The binder in this exercise covers a surface of UPF0102 protein A2621_00360, from Alphaproteobacteria, made up of one face of a helix, the loop that follows it, neighboring strands and the end of the chain. The binder is a nanobody, with three variable loops (CDR1, CDR2 and CDR3) on a supporting framework. Nothing here is measured: the structures are predictions, and every effect on binding is a judgment drawn from how a model rates the interface.

Target sequence: MKTDKSQRGTLSYKKGLWAEEWGALVLRLKGHRILEKRYKTPGGEIDLITETLDHIVFVEVKARATLSEAAYALTPKQKSRLHTAALYYLQRNPSVKKCRFDVLLVKPGSFPVHLKNILWNE

Starting nanobody: QVQLQESGGGLVQPGGSLRLSCAASGSIEHFSAMGWYRQVPGKERELVATINYGGDTYFADSARGRFTISRGNAKNTVYLQMNNLKPEDTAVYYCWSFQIGPEWPSTWGQGTQVTVSS

Residues are numbered sequentially along each chain, so nanobody positions do not follow an antibody numbering scheme. Every replacement is made in the nanobody, and each round builds on the best design so far and is compared with it.

What does Ile100→Ala, in CDR3, do to the starting design? It is predicted to impair binding, and the starting design stays. Ile100 lies against a largely hydrophobic patch of the target formed by Ala86, Leu87, Leu90, Cys99, Phe101 and Trp120. With alanine, the model cannot place the nanobody reliably. A lone methyl group is probably too small to cover that patch.

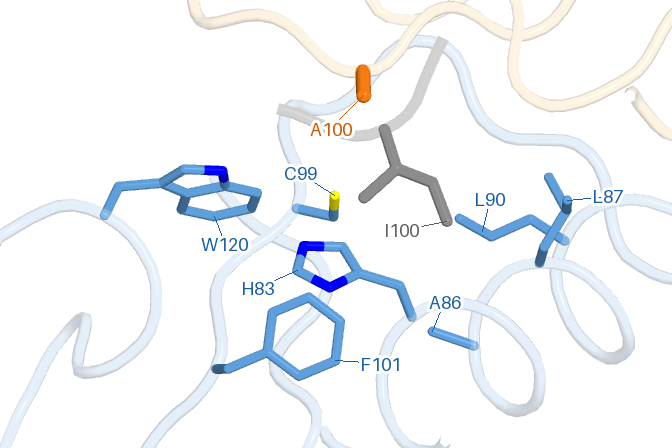
Ile100→Ala, laid onto the earlier pose near target Leu87, Leu90 and Phe101, with the old side chain gray, the new one orange and target residues blue. These views use one predicted model apiece and draw its polar contacts as dashes; a bond that most other predictions lack is treated as absent in the text.

How does Phe98→Val, also in CDR3, fare? The modelled interaction gets stronger, and Val98 is carried forward. Phenylalanine touches the target's Leu87 and Leu90, whereas valine touches only Leu90. Meanwhile the nanobody's Ile100 trades contact with target Cys99 for His83. The smaller side chain may let the loop settle differently against the helix, though the contacts alone do not account for the gain.

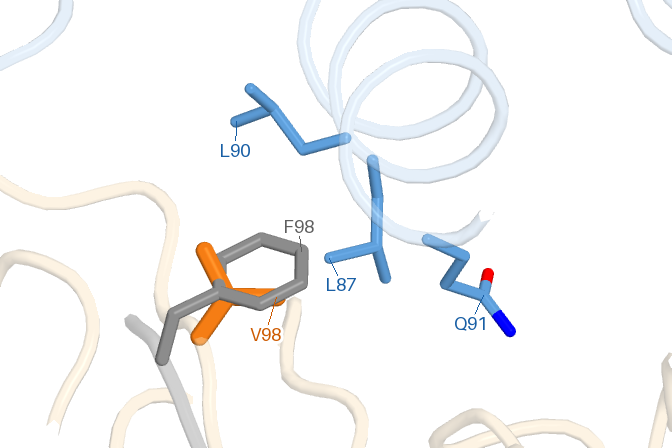
Phe98→Val beside target Leu87, Leu90 and Gln91.

What follows from Asp56→His in CDR2? The variant scores below the best design so far and is set aside. In the Val98 design, Asp56 forms a salt bridge with the target's Arg92, while histidine makes no lasting contact. The nanobody's Phe31 also leaves target Ser80. Histidine cannot supply a negative charge, which plausibly matters while this position is paired with the arginine.

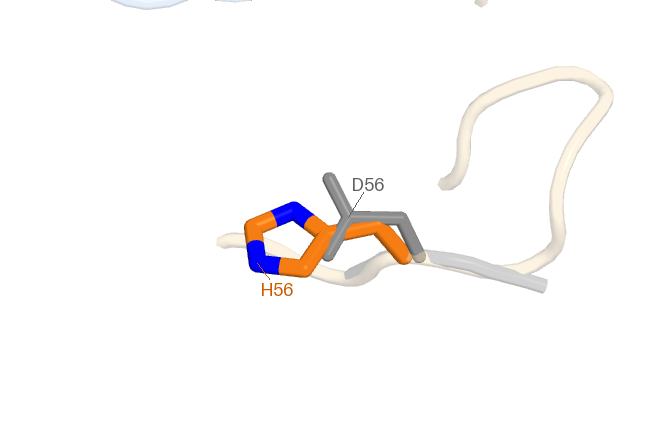
Asp56→His, with the old binder laid onto the new pose and no target residue close enough to draw.

What is the effect of Gly101→Leu in CDR3? It is predicted to be deleterious, so glycine stays. Gly101 grazes the target's Trp120, and leucine merely grazes Cys99 instead. Over in CDR2, Asp56 loses its salt bridge to target Arg92. The added bulk earns no real packing and may disturb a loop that relies on glycine's flexibility.

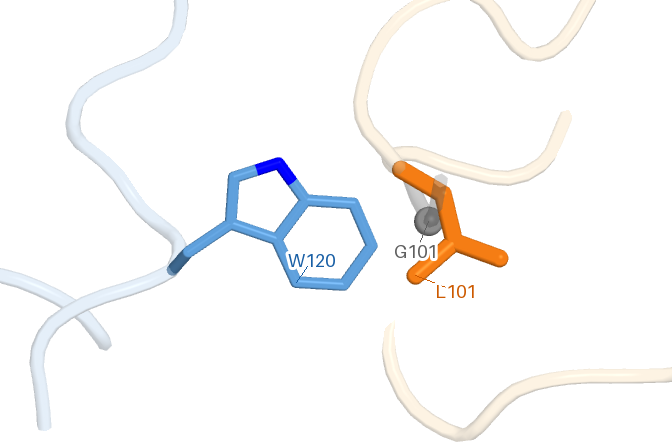
Gly101→Leu next to target Trp120.

Turning to CDR1, what happens with Ser32→Ile? The modelled interaction gets far weaker, and the replacement is dropped. Serine only skims the target's Leu87, so a hydrophobic side chain might seem a natural partner, yet the isoleucine variant has no dependable docked arrangement. Isoleucine branches right next to the backbone, and that shape may be hard to accommodate here.

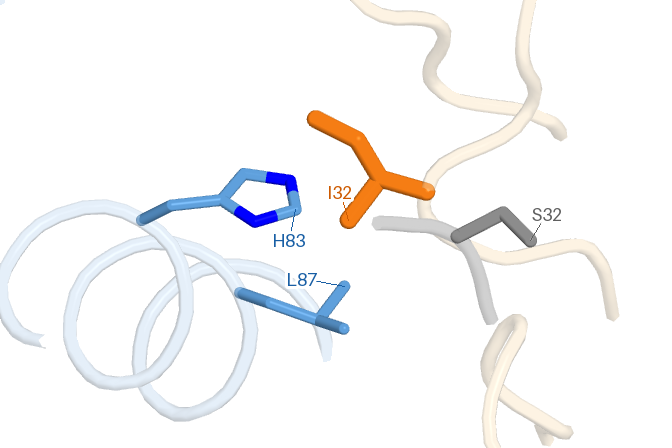
Ser32→Ile near target His83 and Leu87.

How does Gly101→Asp in CDR3 compare? It scores below the best design so far, which remains the Val98 design. Aspartate brushes the target's Lys98, Cys99 and Trp120, without forming a salt bridge to the lysine. Other contacts appear: the nanobody's Tyr37 hydrogen-bonds to the backbone of target Gln91, and its Trp96 and Trp108 meet target Leu90 and Pro94, respectively. But the Phe31 contact with target Ser80 goes, as does the Asp56 salt bridge. Both leucine and aspartate cost that bridge, suggesting that a side chain at 101 alters how the whole nanobody sits.

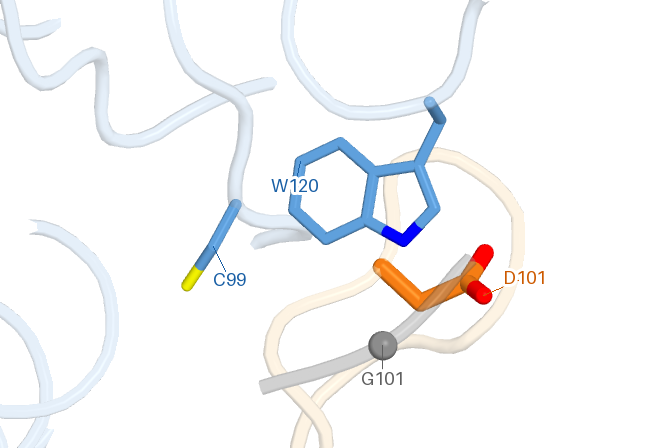
Gly101→Asp beside target Cys99 and Trp120.

Where does Asn52→Thr, in CDR2, leave the design? This replacement is predicted to impair binding severely and is not kept. Asn52 rests against the target's Gln91, an amide beside an amide. With threonine, no credible pose emerges. The shorter, branched side chain may be unable to reproduce that fit despite also being polar.

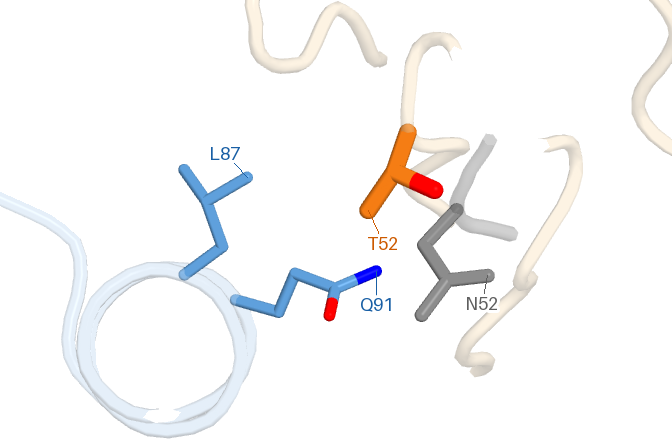
Asn52→Thr near target Leu87 and Gln91.

What comes of combining Ser32→Leu and Ala33→Ile in CDR1 with Tyr53→Val in CDR2? The set is predicted to be beneficial, and all three pass into the best design so far. Leu32 sits firmly on the target's Leu87, which serine only skimmed. Ile33 keeps alanine's contacts with target Leu87 and Gln91 and extends to Leu90. Position 53 has no persistent contact before or after. The nanobody's Phe31 leaves target Ser80 and His83, and its Ile100 also leaves His83.

Better coverage of the helix's leucines is a plausible explanation, but this round cannot assign credit to any one replacement. Leucine branches farther from the backbone than isoleucine, which may be why it is accommodated at 32, although its new neighbors could also matter.

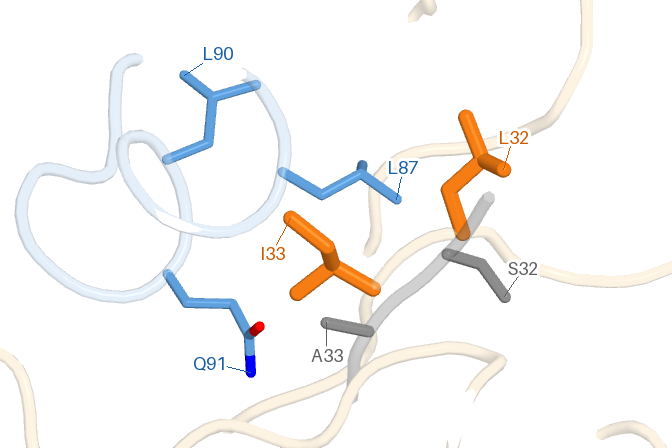
Ala33→Ile and Ser32→Leu against target Leu87, Leu90 and Gln91.

What do Trp96→Leu, Gly101→Tyr and Glu103→Trp do together in CDR3? The modelled interaction gets weaker, and none is retained. Leu96 still meets the target's Pro94, and both new aromatic rings lie against target Trp120. However, Glu103 had provided a salt bridge to target Lys98, a hydrogen bond to His55 and a backbone-to-backbone hydrogen bond with Cys99, all of which vanish.

The nanobody also shifts. Its Val98 gains target Leu90 and Pro94 and its Ile100 regains His83, but Thr50 loses a hydrogen bond to target Gln91, and Trp104 pulls away from target His83 and Ala86. The new hydrophobic contacts apparently fail to make up for these losses, though no single replacement can be blamed.

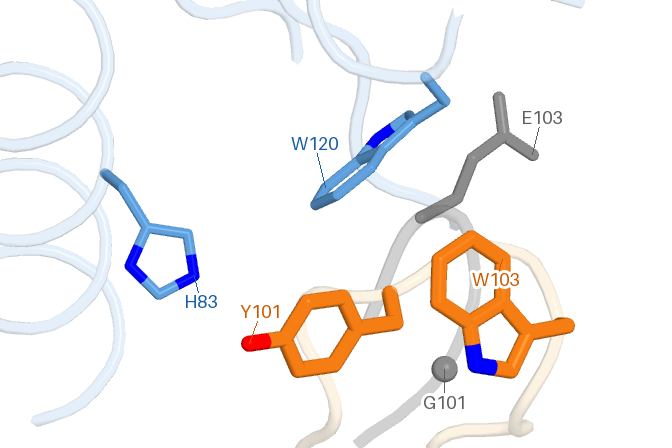
Glu103→Trp and Gly101→Tyr near target His83 and Trp120, with the old binder laid onto the new pose.

What difference does Tyr58→Phe make in CDR2? It is predicted to be neutral, and tyrosine stays. Either ring lies against the target's Arg92. The two residues differ only by a hydroxyl group, so that group seems to contribute little.

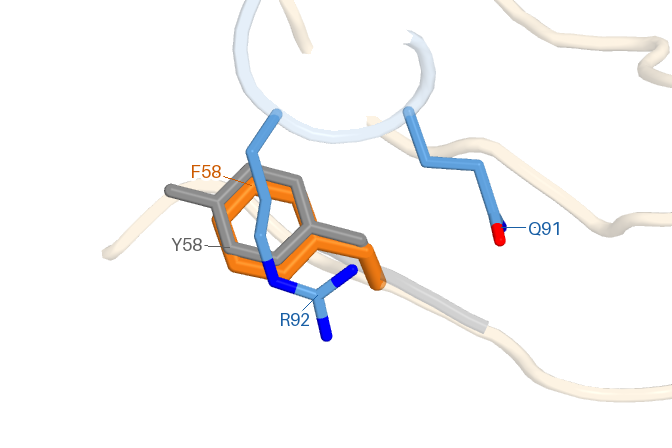
Tyr58→Phe beside target Gln91 and Arg92.

And what of Asp56→Ile in CDR2? The variant scores about level with the best design so far, so Asp56 remains. In the current design, Asp56 hydrogen-bonds to the target's Gln91 through a backbone interaction, which survives with isoleucine. The nanobody's Thr50 loses its packing against Gln91, with no evident cost. Unlike in the histidine round, there is no salt bridge to lose, which may explain why removing the charge is now tolerated.

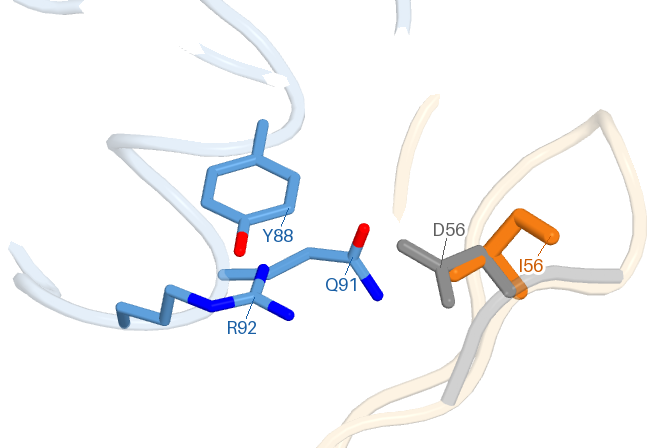
Asp56→Ile near target Tyr88, Gln91 and Arg92.

How does the design respond to Ile33→Thr in CDR1? The replacement is predicted to be strongly deleterious, and Ile33 is kept. Isoleucine spans the target's Leu87, Leu90 and Gln91, while threonine makes only glancing contact with Gln91. A new contact between the nanobody's Pro102 and target Trp120 does not compensate. Since both side chains branch near the backbone, the difference probably lies in isoleucine's greater reach and nonpolar surface.

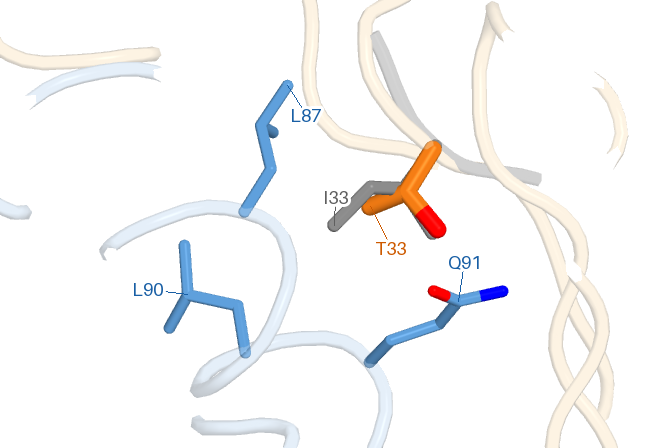
Ile33→Thr facing target Leu87, Leu90 and Gln91.

What is the result of Trp104→Val in CDR3? Predicted binding is greatly impaired, so tryptophan stays. In the best design so far, Trp104 covers the target's His83, Ala86, Leu87, Leu90, Cys99 and Phe101, much of the patch that Ile100 occupied at the start. With valine, the model finds no convincing placement. Valine is hydrophobic but presumably far too small to stand in for the broad indole ring.

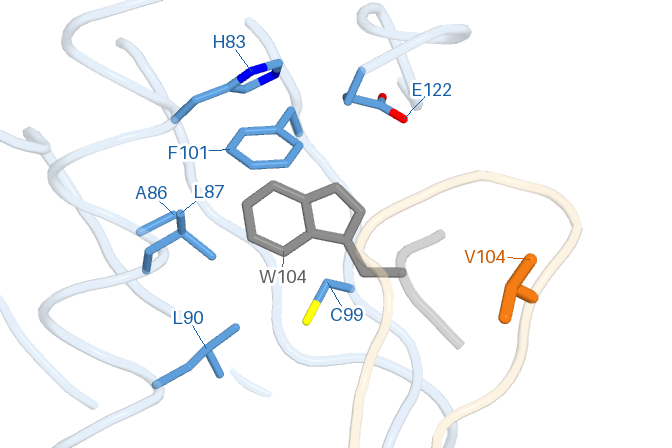
Trp104→Val, laid onto the earlier pose among target His83, Ala86, Leu87, Leu90, Cys99 and Phe101.

What happens when Leu32→Phe in CDR1, Thr50→Val in CDR2 and Gly101→Pro in CDR3 arrive together? The variant scores far below the best design so far and is discarded. Beforehand, Leu32 rests on the target's Leu87, Thr50 hydrogen-bonds to target Gln91, and Gly101 has no regular partner. Afterwards, the pose is too uncertain to read. Phenylalanine could crowd the helix, valine lacks threonine's hydroxyl, and proline restricts the backbone, but these possibilities cannot be separated.

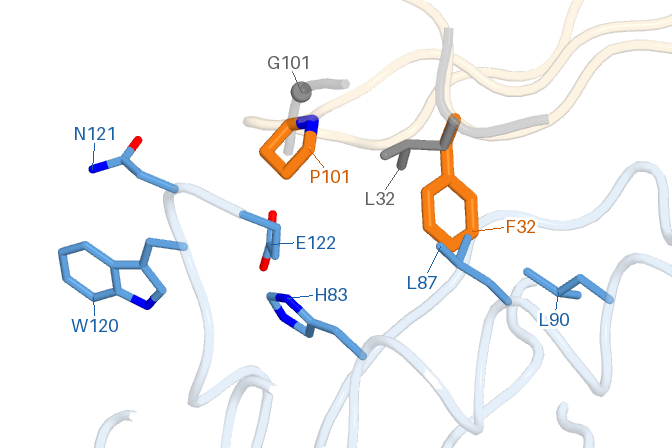
Leu32→Phe and Gly101→Pro, laid onto the earlier pose near target His83, Leu87, Leu90 and Trp120.

How does Thr50→Ser in CDR2 fare alongside Trp104→Phe and Ser106→Gly in CDR3? The modelled interaction becomes much weaker, and all three are left behind. Ser50 keeps the hydrogen bond to the target's Gln91 but not the packing. Position 106, only lightly engaged before, still brushes target Ser95 but no longer Val96. Phe104 holds none of tryptophan's contacts. As the nanobody moves, its Glu103 loses the hydrogen bonds to target His55 and Cys99, and its Pro105 takes over the packing against target Lys98. The vacated hydrophobic patch is a likely cause, though the phenylalanine is not tested alone.

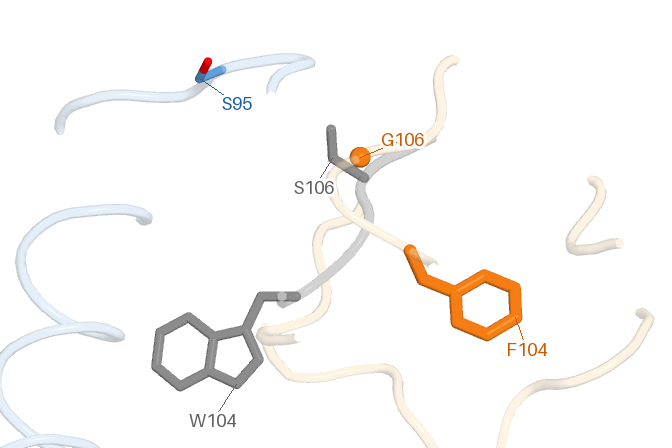
Trp104→Phe and Ser106→Gly with target Ser95, the old binder laid onto the new pose.

What does Ile100→Arg bring to CDR3? It is predicted to improve binding, and Arg100 joins the best design so far. By this stage Ile100 has no sustained target contact, in contrast to its role when alanine was tried. Arginine just reaches the target's Glu122, and the nanobody's Pro102 gains contact with target Trp120. A positive charge near the acidic end of the target chain may help, although no salt bridge is seen.

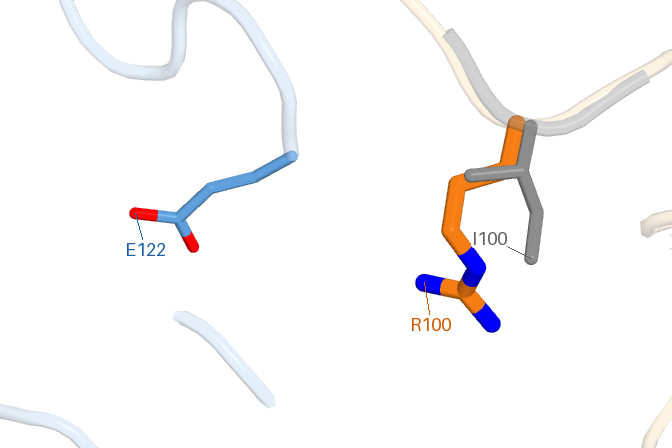
Ile100→Arg near target Glu122.

What does Trp104→Tyr change in CDR3? The modelled interaction gets weaker, so Trp104 is retained. Tyrosine preserves packing with the target's His83, Leu87, Leu90, Cys99 and Phe101 and adds a hydrogen bond to His83, which the nanobody's Leu32 now also touches. It gives up target Ala86 and the hydrogen bond that tryptophan makes to the backbone of target Glu122. Taken with the valine and phenylalanine rounds, this suggests that the site suits the indole's size and perhaps its hydrogen-bonding nitrogen.

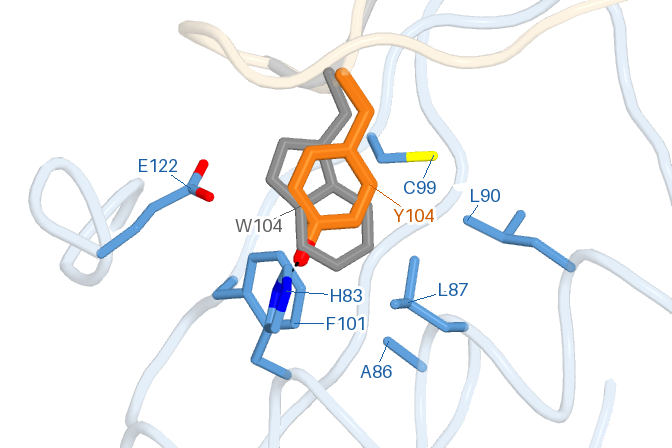
Trp104→Tyr among target His83, Ala86, Leu87, Leu90, Cys99, Phe101 and Glu122.

The best design overall carries Ser32→Leu, Ala33→Ile, Tyr53→Val, Phe98→Val and Ile100→Arg. It scores far above the starting design in the predictions, with moderate confidence in its modelled interface.

Final nanobody: QVQLQESGGGLVQPGGSLRLSCAASGSIEHFLIMGWYRQVPGKERELVATINVGGDTYFADSARGRFTISRGNAKNTVYLQMNNLKPEDTAVYYCWSVQRGPEWPSTWGQGTQVTVSS

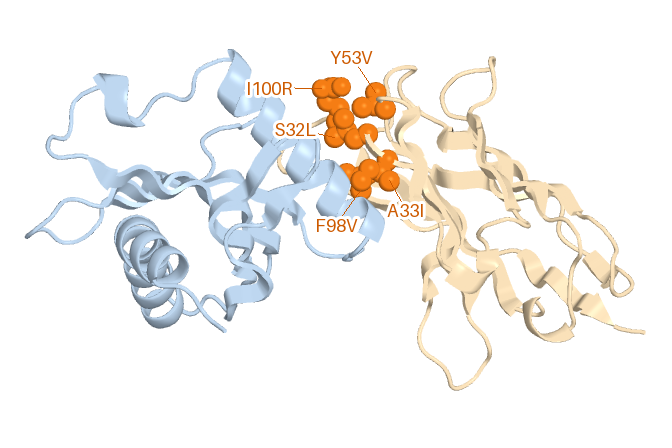
The final complex, with the target pale blue, the binder pale orange and side chains that differ from the start as orange spheres.

What, then, does this target want from a binder? The predictions favor thorough hydrophobic coverage of the target's Leu87, Leu90 and their neighbors. Tryptophan at nanobody position 104 covers the patch extending to Cys99 and Phe101, while isoleucine at 33, accompanied by leucine at 32, covers the adjoining helix face.

Around that core, the favored design uses polar partners: Thr50 and Asn52 hydrogen-bond to target Gln91, and Glu103 engages target Lys98, His55 and the Cys99 backbone, although Thr50 and Glu103 are altered only in combinations. Valine is preferred to phenylalanine at 98, and arginine to isoleucine at 100 once Trp104 holds the patch. At the rim, either tyrosine or phenylalanine at 58 serves against target Arg92, and the charge at 56 seems to matter only when it pairs with that arginine.

The predictions argue against shrinking whichever residue covers the hydrophobic patch, placing threonine at 33 or 52, introducing isoleucine alone at 32, or giving up the glycine at 101.